Target, a DUF5069 domain-containing protein from Verrucomicrobiales: MPKQFSWEKNFTDTFQKSIVKYKEGIRDLDKFFEEIDLAFFNDIGYQPREFFDFVEDYCDVGAPSPETALLIASVRRDFFLVIQKGKWSENQITSGDLPKREEKLGDIAWLPRIITKAKAKLRGELHPDIMFCCQGDMNFLSNNDIHPADFLRVVWAANNDDEKILDYINQN

Starting binder, a 116-residue nanobody (VHH): QLQLVESGGGLVQAGGSMRLSCAASGTKYIKLMGWHRQAPGKQRELVAKIDGDTITYDDSVKGRFTISRDNTKNTVYLQMNSLKVEDTAVYYCAAQSLYEPGKLYWGQGTQVTVSS

The predicted pose of the binder on its target:
């Protein structure tokens, strides 16, 4: 059984190692991660592309931070282990499944889109080309003063009652 | 992209034996390999799989079928002994890459026919 107590250290060490690889110019996922890294991602409910995208954005833009990426991963991992019992979903959403950027919930644009992405992030169902916490998501969350991991927890607790999510946004 | 090539099917008398092979290519790290089968008029069902050190068999084949794997060749084998007419099916190799958790790839299938 993989060690669960030290998973955050493993995540952090892998993130720092990946920063070095990225800055050296390595971009090909087939060459970017070793078997031990892939096994670790599998154990915590992460796809390799999800991890790579956070490293890429940190290296290229400076955000989200490695600490923010860890906190986001902790929520996905909890859902994976507690709700999904360590079993990967066979479902996947693609770009065509996302609400349009201008679509509104309670007169708030972007909100239906980020909710759909957050639900899929929680379930491990994002297509590799879709990132939770892309630039648009980060702009939305920062404008509302909401941490991405907190948003994931709110979406999880709402249990598909999106009005609860709207209420959270309006109270914040 | 993960690709699977089966071989070894054909016609065999009841009580006989047959060995299936499936070679995987196109990815470095394969987590799971296994066999499913689909009999005429039935849905595809698991026969046997290897996931790391864990081997799983369908109850209908336990004691008669043996799955094994050669990690150096990324090849999985199914040794089928004491074959019965009800084992007649198209047998499909299945595999899952560590790069794509939750996604199962399939071979084209190989016919196994057990005659009385």
């Amino acid at each position: 059984m993989p060690k669960q107590f030290s998973w955050e250290k493993n995540f952090t060490d892998t993130f720092q190692k990946s920063i070095v690889k990225y800055k050296e110019g390595i971009r090909d996922l087939d060459k970017f991660f070793e078997e031990i890294d892939l096994a670790f991602f599998n154990d915590i409910g992460y796809q390799p592309r999800e991890f790579f995208d956070f490293v890429e954005d940190y290296c290229d833009v400076g955000a989200p931070s490695p600490e923010t990426a860890l906190l986001i991963a902790s929520v996905r991992r909890d859902f994976f282990l507690v709700i999904q019992k360590g079993k990967w979903s066979e479902n996947q959403i693609t770009s065509g499944d996302l609400p349009k950027r201008e679509e509104k919930l309670g007169d708030i644009a972007w909100l239906p889109r980020i909710i759909t992405k957050a639900k899929a992030k929680l379930r491990g169902e994002l297509h590799p080309d879709i990132m939770f916490c892309c630039q648009g998501d980060m702009n939305f969350l920062s404008n509302n003063d909401i941490h991405p991991a907190d948003f994931l927890r709110v979406v999880w607790a709402a249990n598909n009652d999106d009005e609860k999510i709207l209420d959270y946004i309006n109270q914040n | 992209q993960l690709q699977l090539v089966e071989s070894g099917g054909g016609l065999v008398q009841a009580g006989g034996s047959m060995r299936l092979s499936c070679a995987a290519s196109g990815t470095k790290y394969i987590k799971l390999m296994g066999w499913h089968r689909q009999a005429p008029g039935k849905q595809r069902e698991l026969v046997a799989k290897i996931d790391g050190d864990t081997i799983t068999y369908d109850d209908s084949v336990k004691g008669r079928f043996t799955i094994s794997r050669d990690n150096t060749k990324n090849t999985v084998y199914l040794q089928m002994n004491s074959l019965k007419v009800e084992d007649t099916a198209v047998y499909y190799c299945a595999a899952q890459s560590l790069y794509e958790p939750g996604k199962l790839y399939w071979g084209q299938g190989t016919q196994v026919t057990v005659s009385s």

The site combines helical target residues (L29, D30, E35, L38, A39, N42, D43 and P48) with loop residues (F33, E34, Q47, W88, S89 and E90), mixing acidic side chains with nonpolar surfaces. In the starting binder's CDR1, Y29 rests against target E35 and L38, and K31 against target N42. In CDR3, L98 meets target L38 and N42, while P101 meets target N42 and W88. Binder Y99 lies against target D30 and L38 and hydrogen-bonds to the D30 backbone.

All structures and outcomes here are computed rather than measured. Numbering is sequential along each chain and follows no antibody scheme. Each variant is made from, and compared with, the best design so far, called the template.

## Variant 1: Y29S, Y99V, P101F

Versus the template, the Y29S, Y99V and P101F variant is predicted to be the weaker binder. It removes both tyrosine rings that touch target L38 and puts a bulky ring in place of the proline beside target W88. Its placement on the target is uncertain, and no single change can be blamed.

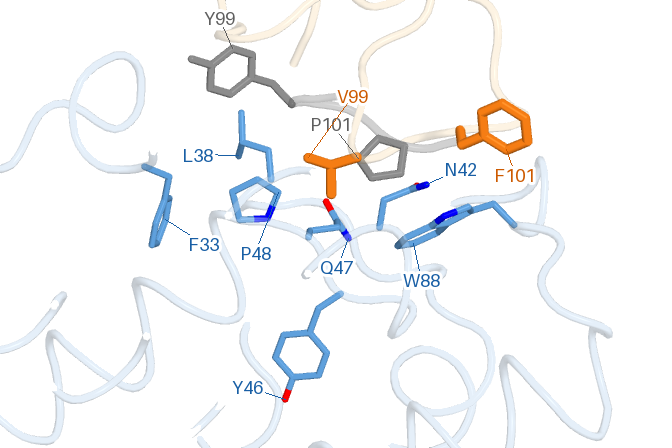
P101F and Y99V near target L38, N42 and W88, with old side chains gray, new ones orange and target residues blue. These views use one predicted model apiece and draw its polar contacts as dashes; the description keeps to bonds found in a majority of the models.

## Variant 2: K31Q, P101I, G102T

Think of K31Q, P101I and G102T as a predicted downgrade to binding. Binder K31 and P101 both contact target N42, while G102 only grazes the target's W88 to E90 loop. Replacing a rigid proline and a flexible glycine may reshape CDR3, though no reliable complex is available to show it.

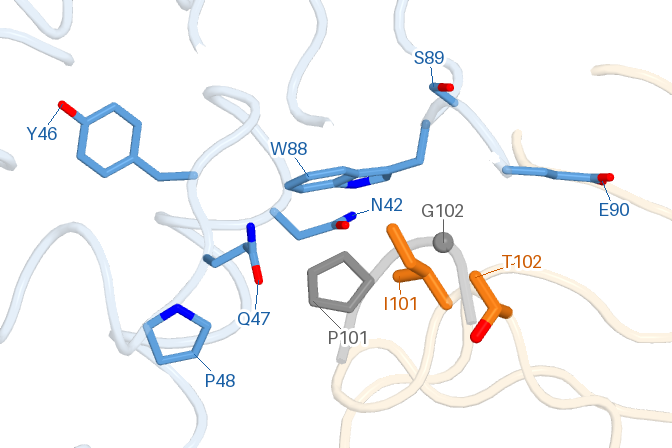
P101I and G102T beside target N42, W88, S89 and E90.

## Variant 3: Y29R

Relative to the template, Y29R is predicted to make the nanobody a poorer binder. Arginine might seem suited to the acidic target E35, but nearby opposite charge is apparently not enough. The tyrosine lies against target E35 and L38, whereas the arginine cannot be placed with confidence.

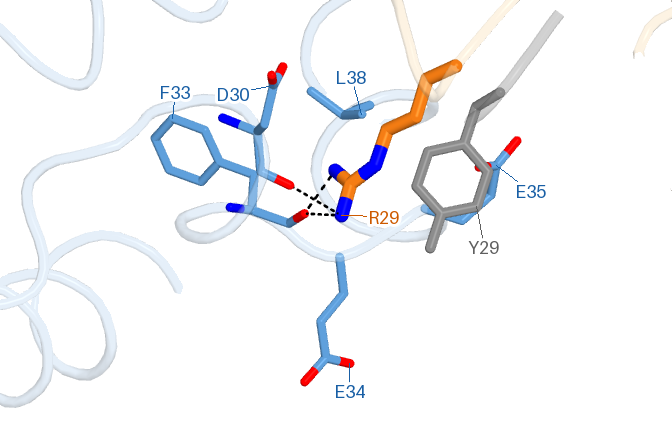
Y29R with target D30, E34, E35 and L38.

## Variant 4: Y29K

Versus the template, the Y29K variant is predicted to be the weaker binder. Lysine replaces the ring on target E35 and L38 with a flexible, positive chain whose contacts are unresolved. Together with arginine, it suggests that this position does not reward simple charge matching.

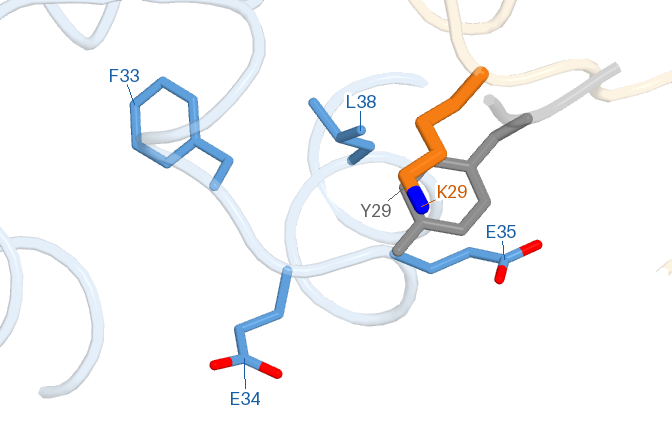
Y29K next to target E34, E35 and L38.

## Variant 5: Y29F, L98R, G102R

Think of Y29F, L98R and G102R as a downgrade in modelled binding. Position 29 loses only its hydroxyl, while arginines replace the leucine against target L38 and the glycine near target E90. Charge beside a nonpolar surface could be costly, but the binding geometry is unclear and the effects cannot be separated.

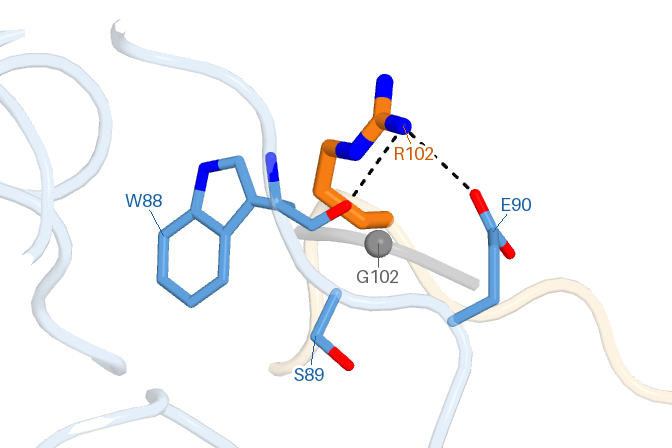
G102R beside target W88, S89 and E90.

## Variant 6: Y29N

Relative to the template, Y29N is expected to give a poorer binder. Asparagine is short and polar, an unlikely partner for target L38, which the tyrosine ring touches. No dependable arrangement emerges, so this mismatch is only a possible cause.

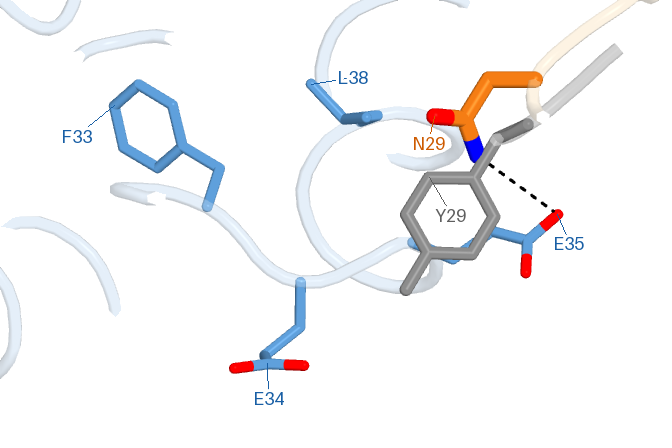
Y29N near target F33, E35 and L38.

## Variant 7: Y29A

Versus the template, the Y29A variant is predicted to be about as good a binder. Alanine hardly reaches target E35 and L38, so the tyrosine's contacts there appear to contribute little. The earlier replacements may therefore suffer more from what they introduce than from what they remove. The template keeps Y29.

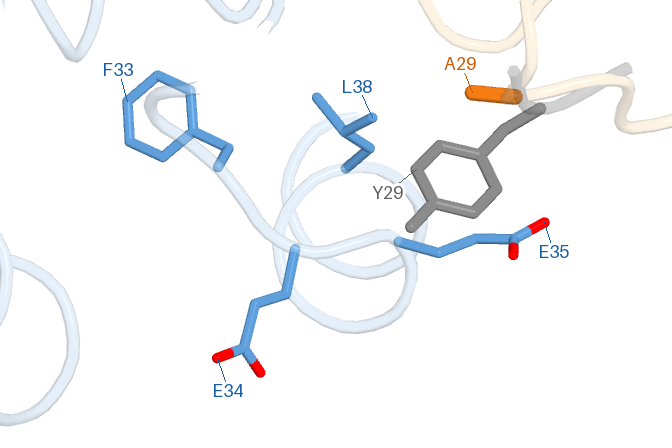
Y29A with target E34, E35 and L38.

## Variant 8: Y29W

Think of Y29W as a computed downgrade to binding. Tryptophan preserves the aromatic character facing target E35 and L38, yet the nanobody has no well-defined placement. Its larger ring system may fit poorly where both tyrosine and alanine are accommodated.

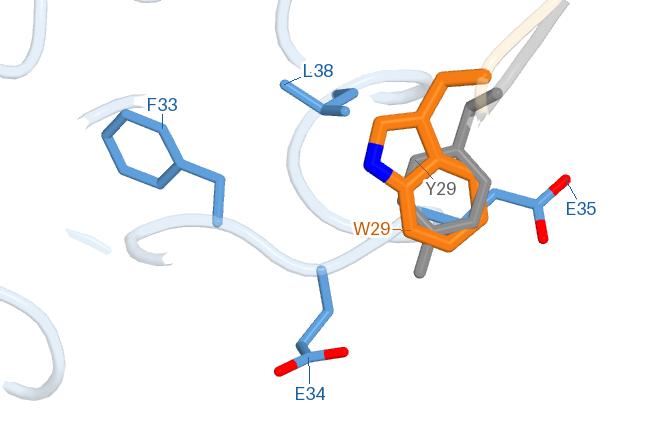
Y29W alongside target F33, E34, E35 and L38.

## Variant 9: Y99E

Relative to the template, Y99E makes for a poorer predicted binder. It removes the ring against target D30 and L38, along with the tyrosine's hydrogen bond to the D30 backbone. The new contacts are unknown, but a carboxylate so near an aspartate is plausibly repelled.

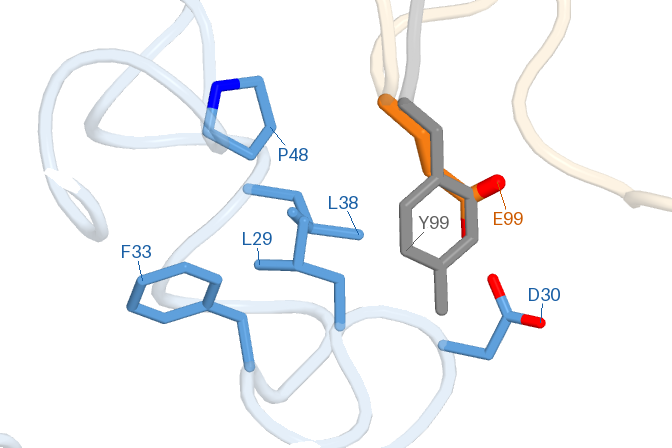
Y99E near target L29, D30 and L38.

## Variant 10: Y29L

Versus the template, the Y29L variant is expected to be the weaker binder. Leucine could in principle take over the tyrosine's contact with target L38, but no trustworthy complex supports that. Since alanine is tolerated, leucine's branched shape may be the difficulty.

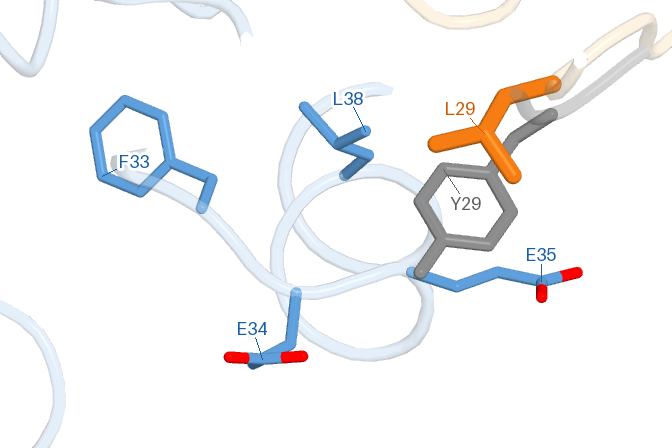
Y29L beside target E34, E35 and L38.

## Variant 11: Y29A, L98I, Y99H

Think of Y29A, L98I and Y99H as an expected downgrade to binding. Y29A is roughly neutral alone, which points toward the CDR3 changes. Isoleucine moves the branch point of the side chain on target L38 and N42, and histidine offers a shorter, more polar ring to target D30 and L38. Where either settles is uncertain.

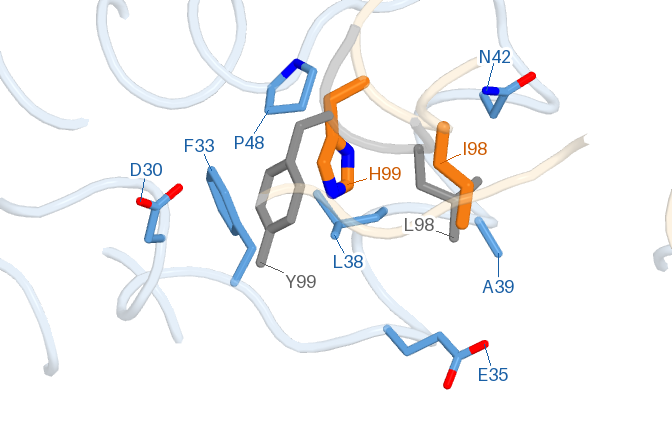
L98I and Y99H, laid onto the template's pose, with target D30, L38 and N42.

## Variant 12: Y99L

Relative to the template, Y99L is predicted to make the nanobody a far better binder. Leucine gives up the hydrogen bond to the target D30 backbone and sits against target L29 and L38, a match of nonpolar side chains.

Target D30 now engages CDR1, forming hydrogen bonds with binder T27 and the K28 backbone and touching Y29. Binder P101 loses its contact with target N42. The gain may owe as much to this rearrangement as to the leucine's own contacts. This variant becomes the template.

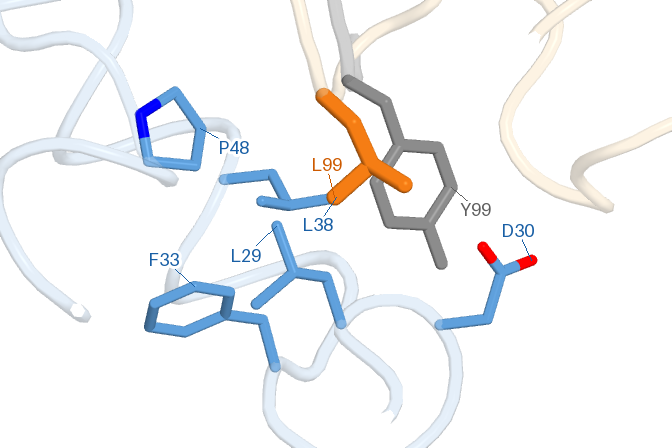
Y99L among target L29, D30, L38 and P48.

## Variant 13: L99F, E100D, P101L

Versus the template, the L99F, E100D and P101L variant is modelled as a much weaker binder. Phenylalanine enlarges the side chain on target L29 and L38, and aspartate shortens one that only brushes target Q47 and P128. In the template, P101 lies against target P48 and W88, and its backbone hydrogen-bonds to target Q47. Losing proline may loosen that arrangement, but the variant's contacts cannot be established.

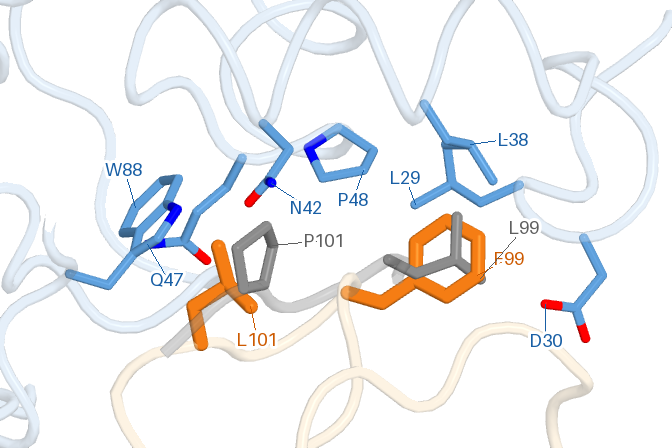
L99F and P101L with target L29, L38, Q47, P48 and W88.

## Variant 14: G52R, L98Y, L99Y

Think of G52R, L98Y and L99Y as a predicted upgrade to binding. In CDR2, where glycine has no stable contact, R52 forms a salt bridge with target D43. Whereas L98 touches only target L38, Y98 spreads along the helix over E35, L38, A39 and N42 and hydrogen-bonds to E35. The restored Y99 meets target L29, L38 and P48, and now hydrogen-bonds to the L29 backbone.

CDR1 gives up its contacts with target D30, while binder Y29 gains target E34 and K31 gains target N42. The charge pair and the broader coverage of the helix plausibly outweigh the loss, though no change can be credited alone. All three are carried into the template.

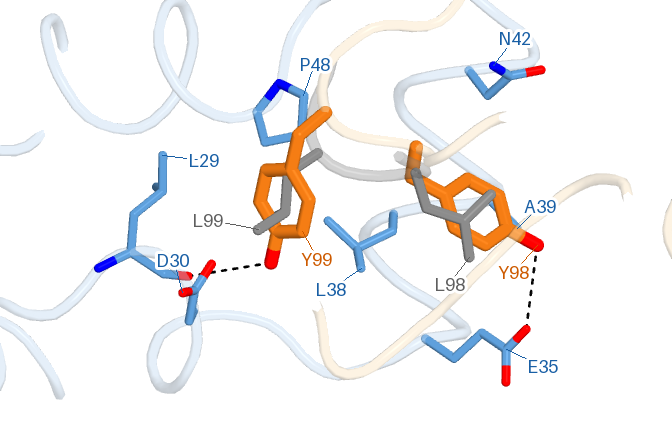
L99Y and L98Y with target L29, E35, L38, A39, N42 and P48.

## Variant 15: Y29N, Y99I, P101I

Relative to the template, Y29N, Y99I and P101I are expected to make a far poorer binder. They remove the tyrosines that hydrogen-bond to target E34 and the target L29 backbone, as well as the proline on target W88. Disturbing both CDR1 and CDR3 may explain the drop, although the resulting geometry is undetermined.

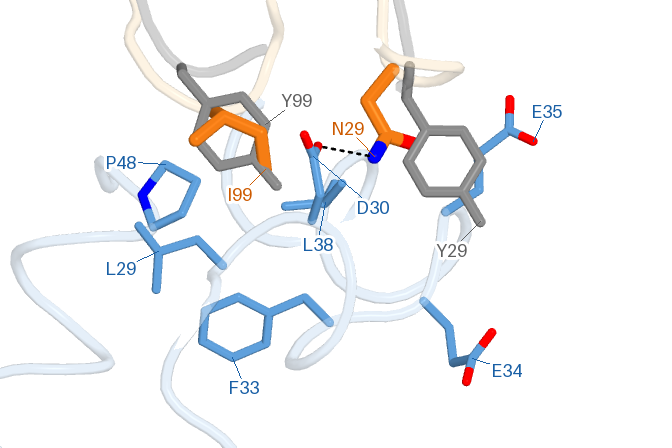
Y99I and Y29N near target L29, E34, E35, L38 and P48.

## Variant 16: K31L, D53G, Y99L

Versus the template, the K31L, D53G and Y99L variant is predicted to be a far weaker binder. Binder K31 leans on target N42, D53 has no persistent partner, and leucine at 99 lacks the hydroxyl to bond with the target L29 backbone. The complex cannot be modelled reliably. Y99L is favorable in variant 12, so either the accompanying changes are costly or its value depends on the surrounding sequence.

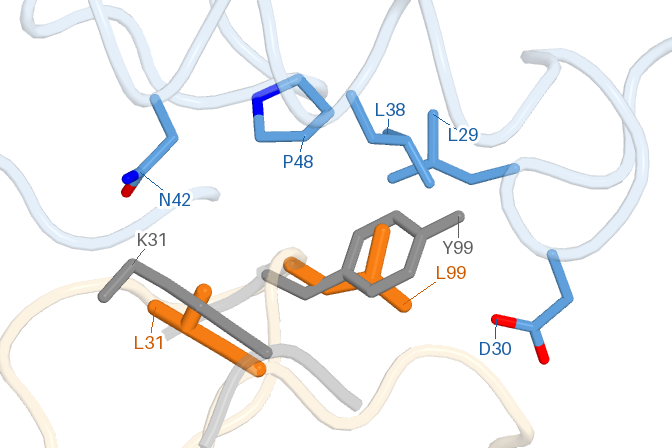
Y99L and K31L beside target L29, L38, N42 and P48.

## Variant 17: Y29L, I55P, Y99L

Think of Y29L, I55P and Y99L as a large downgrade to predicted binding. The binder's new L29 touches target D30 and L38 but loses the hydrogen bond to E34. Binder L99 keeps target L29 and P48, without the backbone hydrogen bond or the L38 contact.

Binder T27 regains its hydrogen bond to target D30, but the salt bridge from R52 to target D43 disappears. Position 55 makes no lasting contact before or after, so any effect of proline is presumably indirect, perhaps through the shape of CDR2.

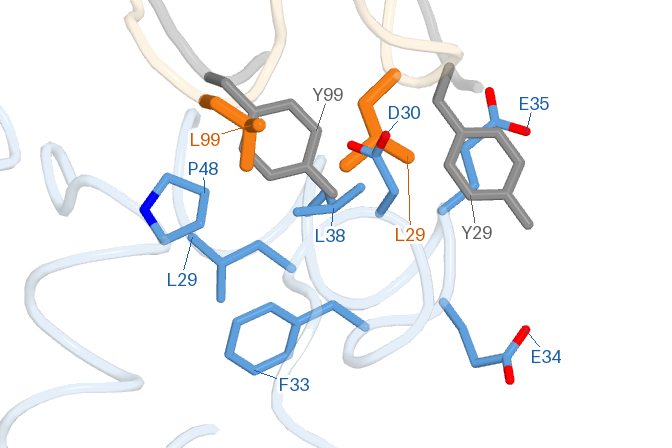
Y99L and Y29L with target L29, D30, E34, L38 and P48.

## Variant 18: Y98I

Relative to the template, Y98I is computed to make the nanobody a much poorer binder. Isoleucine's side chain cannot hydrogen-bond to target E35 and is probably too short to span the helix from E35 to N42. Its placement is unsettled, but this lone change indicates that Y98 matters greatly in this template.

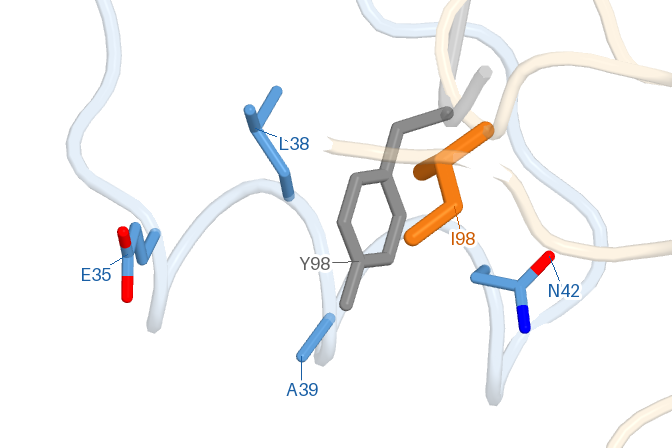
Y98I against target E35, L38, A39 and N42.

## The best design and what the target wants

The best design overall is variant 14: QLQLVESGGGLVQAGGSMRLSCAASGTKYIKLMGWHRQAPGKQRELVAKIDRDTITYDDSVKGRFTISRDNTKNTVYLQMNSLKVEDTAVYYCAAQSYYEPGKLYWGQGTQVTVSS

It differs from the start by G52R and L98Y and is predicted to bind far better, with moderate confidence in the modelled interface.

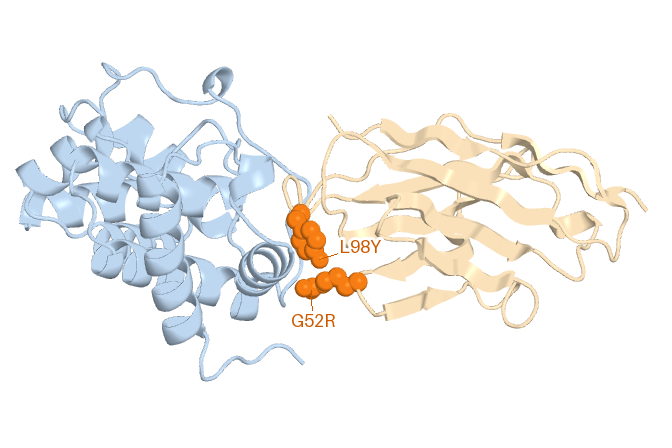
The whole final complex, with the target pale blue, the binder pale orange and side chains that differ from the start as orange spheres.

The predictions favor a binder that surrounds target L38 with tyrosines, each combining nonpolar contact with a hydrogen bond. Binder Y98 has the clearest support, covering the helix and bonding to target E35. Y99 reaches the target L29 backbone and P48, and Y29 reaches target E34. Around them, the favored design has a positive R52 paired with target D43, K31 on target N42 and a compact P101 on target W88, though none of these three is tested alone.

Position 99 appears to need nonpolar bulk suited to its context: leucine is much preferred in the starting sequence, while tyrosine accompanies R52 and Y98 in the best design. The predictions argue against glutamate at 99 and against trading Y98 for isoleucine, and every variant replacing P101 fares worse. At binder position 29, the starting sequence tolerates alanine but disfavors arginine, lysine, asparagine, leucine and tryptophan, so an acidic neighborhood alone is no reason to add positive charge.